# Fitting a nanobody to NosL

How can a binder cover the oily parts of a protein surface while also satisfying the polar groups between them? That is the problem posed by this site on NosL, a copper-binding lipoprotein from Betaproteobacteria, where aromatic and aliphatic side chains lie among charges and exposed backbone. All structures and binding outcomes here are computed, and none has been measured.

Target sequence: MRRLRLALALATVLLAAACGSGSGPEAPPPPPQAVTAESVGHYCGMTLNEHNGPKGQLFLTGRAAPVWFSSIKQVFAYTLLPEEPKTISAIYVNDMSTAGPDGAPDPAAWIDARQAVYVIEGRFIGGMGAEDAMPFSQRADAESFAQTHGGRVVSFADVPEAYVFAQ

Starting nanobody: QVQLQESGGGLVQAGGSLRLSCAASGTTFIILYMGWYRQAPGKEREFVATILGNGRTNYADSVKGRFTISRDNAKNTVYLQMNSLKPEDTAVYYCAVLVDSPSLSLYWGQGTQVTVSS

Structure prediction before any mutation:
């Protein structure tokens, strides 16, 4: 009774865990990962937990570890700079629709950066202590944010390079 | 707001060495990385090397093992040590500095000519 119950429980759990790894020939993009104490911003070289405001993470094709960003403009800079790899499988940004009164989004709320809308050219200060692009899952939330903080709502594809790199 | 001054270019024979310097000056800013790009006549500007704020370096494949990037944070100065120079390294070399706060900005130096004779 005691030996059979333990063996059955351990075997069942292990087999169920093994069946959960469903990598196929064309595996889906990696899901977003949680920020940890080891999550270091690609450009700033500091831990993401030291910064307020929305964060970014980006996966290169064939890589399991994300590239971390302490601001949303840095995500766009990575995609624009010619020295950075361009084989990108996924880009995620924190959803500012989850932000509380302190302007900090839920750190676990990640959305597809290419599907988000952005408030740009506003007065809101991001994680690097500077104006930043503010990503939203819902256009209505972005429009409401822009009414309060200024700026304009654009898609991912319409974020201008001249906005990303102040000139 | 940020001014970049390159120096150290010149004419050198193949197999020789040069050391480029770029000093960043201006108002207060946070340097995210410093680096070097180059442009040969009739070609697009290409990446050479960068050094990030945490000291991590990255090199173009064509210069790995021959070029070394370093920085002096007290002087806000980046260096490119170029050894075993080849005629194909002939180009105008541009310092590039990515800064943040008060805004994300990419600054370019005026360029310094490097000519490697065979």
């Amino acid at each position: 009774m005691r030996r059979l119950r333990l063996a059955l429980a351990l075997a069942t759990v292990l087999l169920a865990a093994a069946c959960g790894s469903g990598s196929g020939p064309e595996a889906p993009p990696p899901p977003p990962q949680a920020v940890t104490a080891e999550s270091v911003g690609h450009y700033c070289g500091m831990t993401l937990n030291e910064h307020n405001g929305p964060k970014g993470q980006l996966f290169l094709t064939g890589r399991a570890a994300p590239v971390w960003f302490s601001s949303i403009k840095q995500v766009f800079a990575y995609t624009l700079l010619p020295e950075e790899p361009k084989t990108i499988s996924a880009i995620y940004v924190n959803d500012m629709s989850t932000a509380g009164p302190d302007g900090a989004p839920d750190p676990a709320a990640w959305i597809d950066a290419r599907q988000a809308v952005y408030v740009i050219e506003g007065r809101f200060i991001g994680g690097m202590g500077a104006e930043d692009a503010m990503p939203f899952s819902q256009r209505a939330d972005a429009e409401s944010f822009a009414q309060t903080h200024g700026g304009r709502v654009v898609s991912f594809a319409d974020v201008p390079e001249a906005y990303v790199f102040a000139q | 707001q940020v001014q970049l001054q390159e120096s150290g270019g010149g004419l050198v024979q193949a197999g020789g060495s040069l050391r480029l310097s770029c000093a960043a000056s201006g108002t207060t800013f946070i340097i995210l990385y410093m680096g070097w790009y180059r442009q040969a006549p009739g070609k697009e500007r290409e990446f050479v090397a960068t050094i990030l704020g945490n000291g991590r370096t990255n090199y173009a494949d064509s210069v790995k093992g021959r070029f070394t990037i370093s920085r002096d944070n007290a002087k806000n100065t980046v260096y490119l040590q170029m050894n075993s120079l080849k005629p194909e390294d002939t180009a105008v070399y541009y310092c590039a500095v990515l800064v943040d706060s008060p805004s994300l900005s990419l600054y370019w130096g005026q360029g310094t000519q490097v000519t490697v004779s065979s």

Numbering is sequential along each chain rather than by an antibody scheme. Every mutation is in the nanobody and is made on the working design, the best so far.

## S101Y

Q: In CDR3, S101 only grazes the target's M128, G129 and A130. Is predicted binding diminished in the S101Y variant?

A: No, it is enhanced, and S101Y enters the working design. The tyrosine rests on target G129, whose lack of a side chain probably lets a ring lie close. Nearby, binder D100 gains a hydrogen bond to target Q74, and binder P102 a backbone hydrogen bond with target E131.

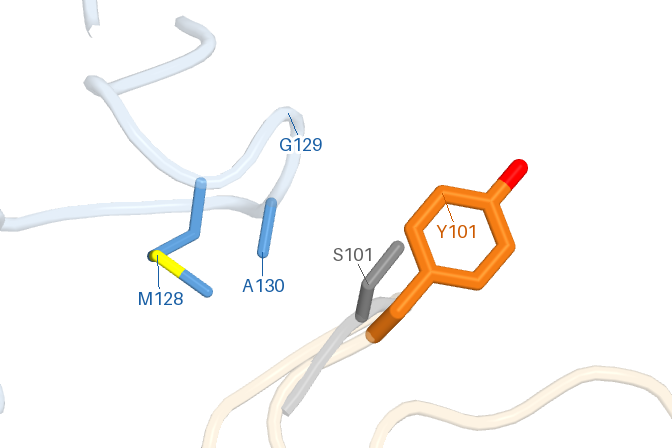
S101Y beside target M128, G129 and A130, with the old side chain gray, the new one orange and target residues blue. Each close-up shows one of several predicted models, with close polar atoms joined by dashes; the description keeps to bonds found in a majority of the models.

## L52W

Q: L52 in CDR2 lightly touches target H42 and Y43. Should L52W be considered a predicted downgrade?

A: Yes, a large one. No reliable complex emerges, so there are no contacts to inspect. Tryptophan may be too bulky here.

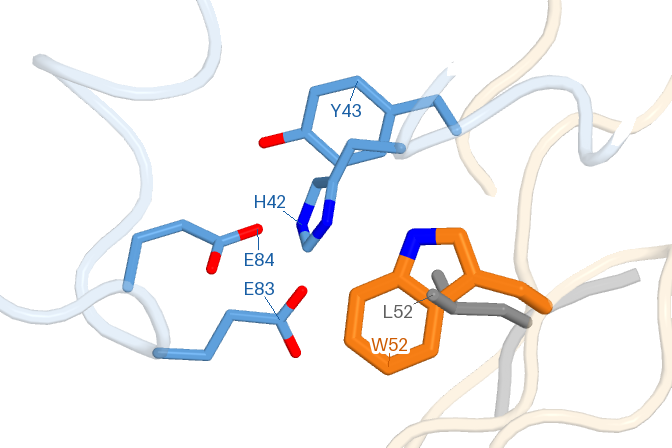
L52W with target H42, Y43, E83 and E84.

## L104Y/Y107S

Q: In CDR3, L104 packs against target K73, Q74 and F165 and pairs backbones with A166, while Y107 brushes Q167. Up, down or flat: how does L104Y/Y107S affect predicted binding?

A: Down, sharply. Y104 hydrogen-bonds to the target's K73 backbone and touches V164, but leaves F165 and A166. S107 still only brushes Q167. Binder L106 gains a backbone bond with target F165, while binder P102 and S105 lose their hydrogen bonds. The loop seems to shift, though neither mutation can be blamed alone.

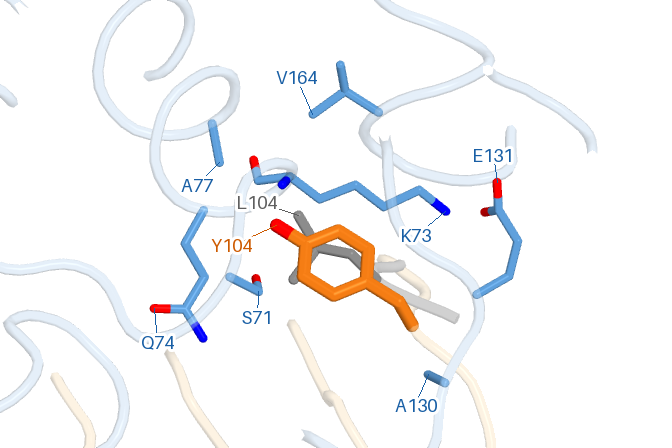
L104Y among target K73, Q74, A77 and V164.

## L98Y

Q: L98 in CDR3 sits against the target's Y43 and F165. Would L98Y be a stronger or weaker candidate in the model?

A: Much weaker, it seems, with no dependable placement on the target. The space between these rings may suit a compact hydrophobic side chain better than a long one ending in a hydroxyl.

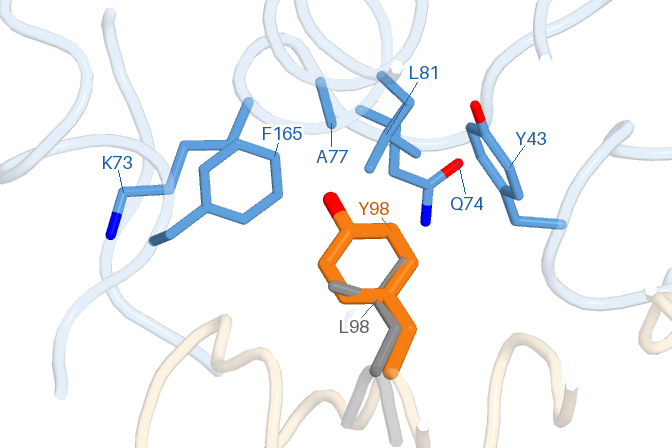
L98Y with target Y43, A77, L81 and F165.

## R56K/D100N

Q: R56 in CDR2 skims target H42, and D100 in CDR3 hydrogen-bonds to target Q74 and packs against M128. Does R56K/D100N leave predicted binding unchanged?

A: No, it goes up, and both mutations join the working design. K56 and N100 repeat their predecessors' contacts, and binder L32 now reaches target M128. Removing a charge beside that methionine could help, but the two mutations are not tested apart.

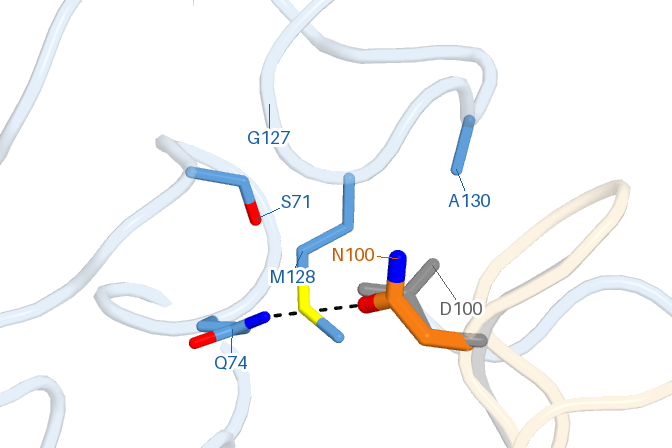
D100N near target S71, Q74, M128 and A130.

## L32F/Y101D

Q: L32 in CDR1 contacts target Y43 and M128, and Y101 covers target G129. Does L32F/Y101D enhance modelled binding?

A: No, it greatly reduces it. F32 adds target C44 and Q74 to its contacts, but D101 finds no stable partner. Binder N100 trades target Q74 for the M128 backbone, and binder P102 loses its bond to target E131. Losing the helpful tyrosine is a plausible cause, although F32 may contribute.

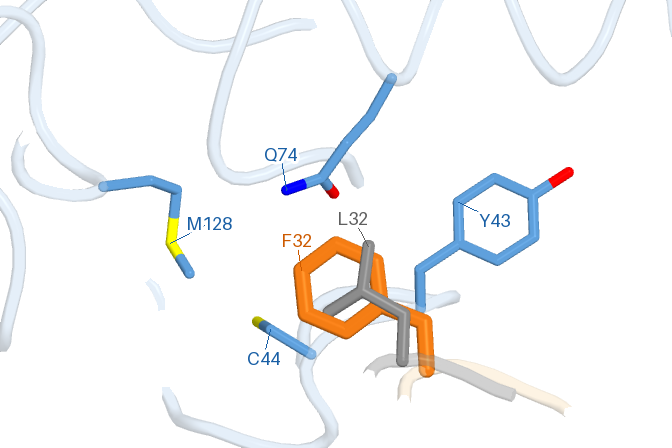
L32F among target Y43, C44, Q74 and M128.

## L32N/L104Y

Q: L32 lies against target Y43 and M128, while L104 contacts target K73 and F165 and the A166 backbone. Is predicted binding diminished in L32N/L104Y?

A: Yes, severely, and the model cannot place the nanobody with confidence. Asparagine brings a polar group to an oily patch, and tyrosine enlarges position 104. Either could be responsible.

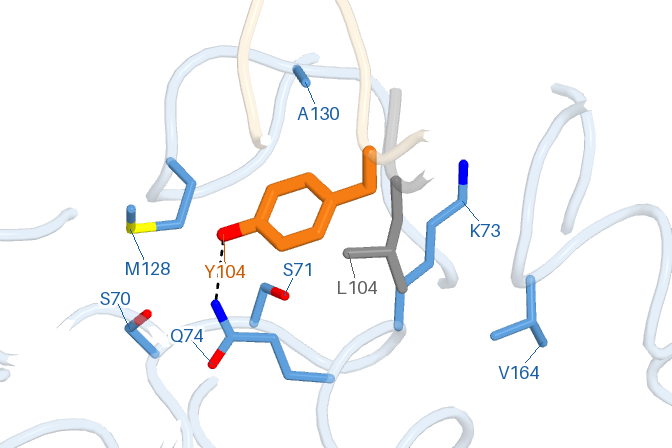
L104Y with target S71, K73, Q74 and V164.

## L98I/N100I

Q: L98 touches target Y43 and F165, and N100 hydrogen-bonds to target Q74 beside M128. Is L98I/N100I a predicted downgrade from the working design?

A: No, an upgrade, and both isoleucines are carried forward. I98 keeps target F165 and exchanges Y43 for L81. I100 gives up the hydrogen bond and packs against target M128 and A130. Binder L32 gains target C44, and binder Y33 moves its packing from target Y43 toward E83. Better hydrophobic fit probably outweighs the lost bond, with the credit belonging to the pair.

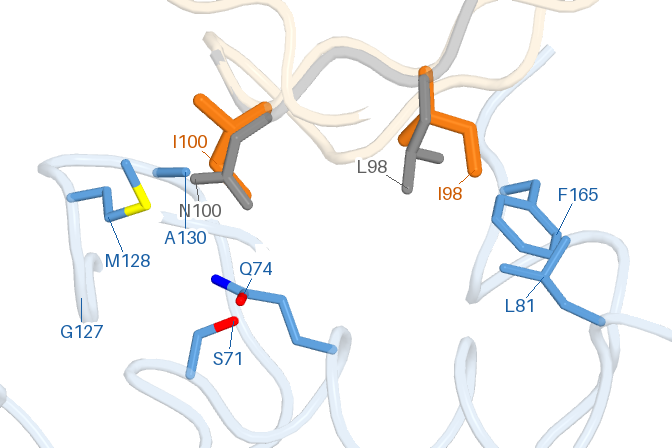
L98I/N100I with target Q74, L81, M128, A130 and F165.

## N54V

Q: N54 in CDR2 makes only glancing contact with target G45. Is predicted binding up, down or flat with N54V?

A: Flat, so the working design keeps N54. Valine does settle against G45, but this small contact apparently adds little.

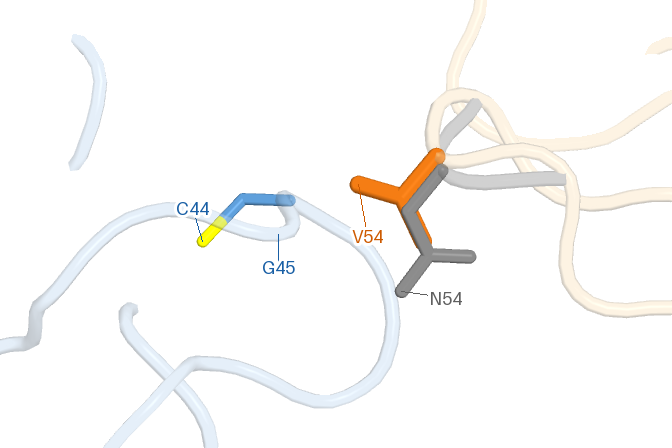
N54V beside target C44 and G45.

## L52Y/I98N

Q: L52 now packs against target H42 and Y43, and I98 against target L81 and F165. Would L52Y/I98N be expected to bind more strongly or more weakly?

A: Far more weakly, it seems, as no convincing complex forms. Another ring at 52 may crowd the site, and an amide at 98 would be poorly matched to its hydrophobic neighbours. Their effects cannot be separated.

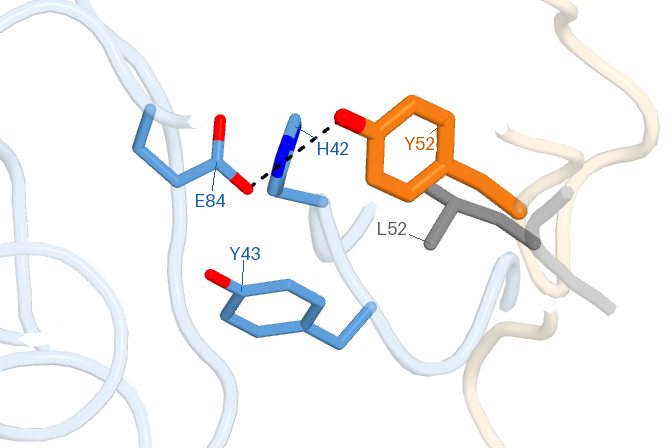
L52Y with target H42, Y43 and E84.

## Y33N/Y107M

Q: Y33 in CDR1 packs against target L81 and E83 and hydrogen-bonds to E83, while Y107 leans on target Q167. Does Y33N/Y107M leave computed binding unchanged?

A: No, it falls steeply, and the binding position becomes uncertain. Asparagine is probably too short to replace both the ring's packing and the hydroxyl's reach, though the change at 107 may matter too.

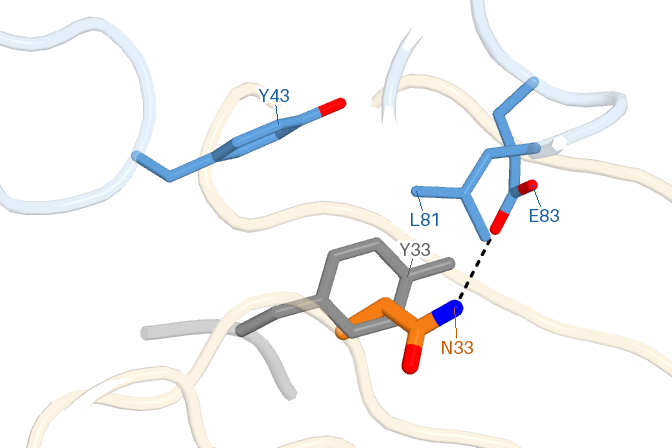
Y33N with target Y43, L81 and E83.

## I98F/L104Y

Q: I98 contacts target L81 and F165, and L104 contacts target K73, F165 and the A166 backbone. Does I98F/L104Y enhance predicted binding?

A: No, it reduces it greatly. F98 adds target Y43 and A77. Y104 hydrogen-bonds to target S71 and Q74 and keeps the A166 bond, but leaves F165. Binder T50 reaches target E83, while binder L32 loses target C44, Q74 and M128. The larger rings may gain their contacts by displacing CDR1.

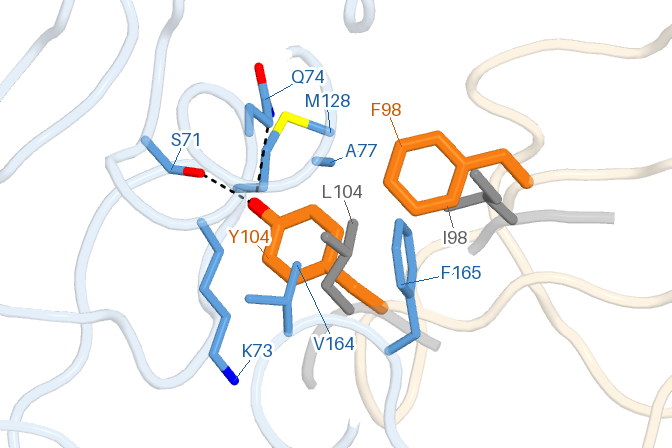
I98F/L104Y among target S71, K73, Q74, A77 and F165.

## L52G/S105G

Q: L52 rests on target H42 and Y43, and S105 in CDR3 just grazes target F165 and A166. Is modelled binding diminished by L52G/S105G?

A: Yes, heavily, with no trustworthy complex. Glycine removes the leucine's packing surface and may loosen CDR3 at 105. Either effect could explain the result.

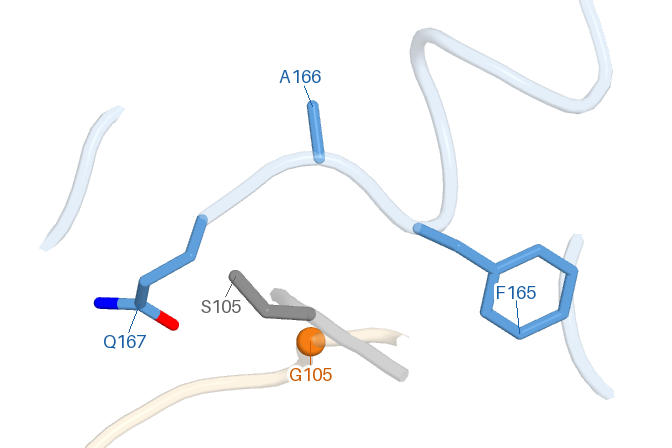
S105G beside target F165, A166 and Q167.

## I100N/L104I

Q: I100 packs against target M128 and A130, and L104 against target K73 and F165, with a backbone bond to A166. Should I100N/L104I count as a predicted downgrade?

A: Yes, a large one. N100 hydrogen-bonds to the target's M128 backbone but leaves A130, while I104 keeps the leucine's contacts and adds Q74. Binder G53 and N54 gain bonds to the target's Y43 and H42 backbone, but binder L32 loses target M128 and binder Y37 loses target P82. Poorer packing around M128 may contribute, though the contacts do not fully explain so big a drop.

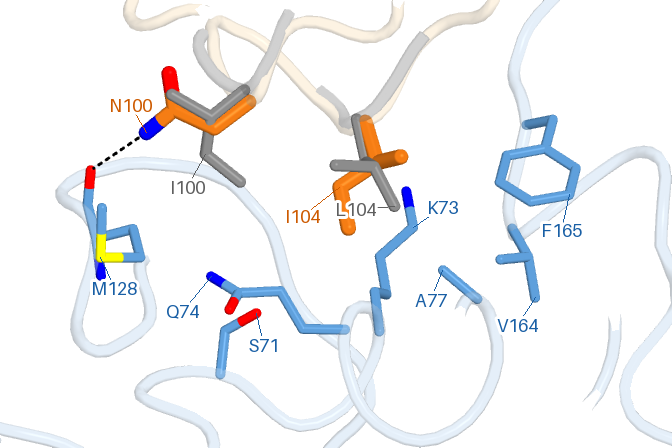
I100N/L104I with target K73, Q74, M128 and F165.

## I98L/P102L

Q: I98 sits against target L81 and F165, and P102 in CDR3 pairs backbones with target E131. Up, down or flat: what is predicted for I98L/P102L?

A: Down. L98 returns from target L81 to Y43, and L102 keeps the E131 bond. Binder Y33 shifts its packing back from target E83 to Y43, binder T50 reaches E83, and binder L32 loses target C44 and Q74. Leucine at 98 may undo the earlier repacking, or the loop may miss proline's rigidity.

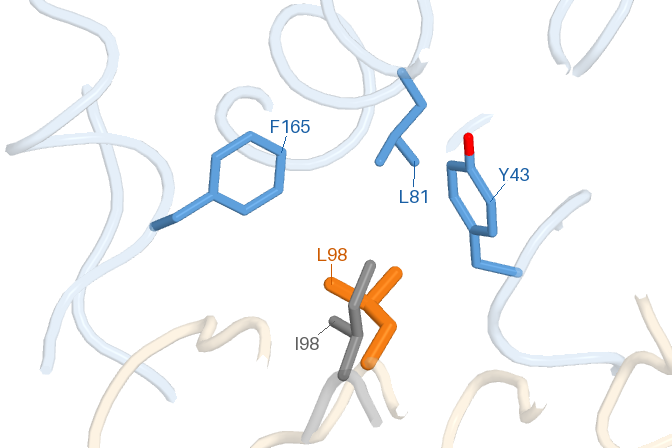
I98L with target Y43, L81 and F165.

## What NosL asks of a binder

The best design carries R56K/L98I/D100I/S101Y relative to the start. It is predicted to bind far better, with a confidently modelled interface.

Final sequence: QVQLQESGGGLVQAGGSLRLSCAASGTTFIILYMGWYRQAPGKEREFVATILGNGKTNYADSVKGRFTISRDNAKNTVYLQMNSLKPEDTAVYYCAVIVIYPSLSLYWGQGTQVTVSS

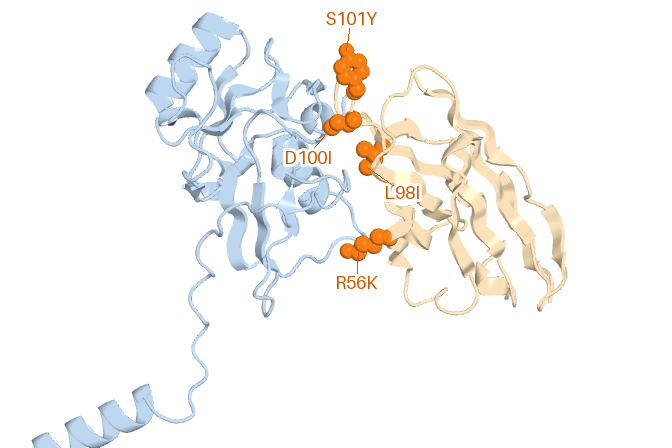
The final complex, with the target pale blue, the binder pale orange and side chains that differ from the start as orange spheres.

The predictions favor compact aliphatic side chains across the target's hydrophobic patches: binder L32 on Y43, C44 and M128, L52 on H42 and Y43, I98 on L81 and F165, I100 on M128 and A130, and L104 on K73 and F165. A ring suits binder position 101, where tyrosine covers target G129.

Polar contacts complete the modelled interface. Binder Y33 and framework Y37 hydrogen-bond to target E83, and N58 to its backbone. Binder P102 and L104 pair backbones with target E131 and A166, and S103 also bonds to E131.

The predictions disfavor rings at binder positions 32, 52, 98 and 104, and small or polar replacements at 32, 33, 52, 98 and 101. Only L52W and L98Y are isolated among these, so the other warnings are less certain. Extra contacts alone are a poor guide, since several designs gain them while losing packing elsewhere and are predicted to bind worse.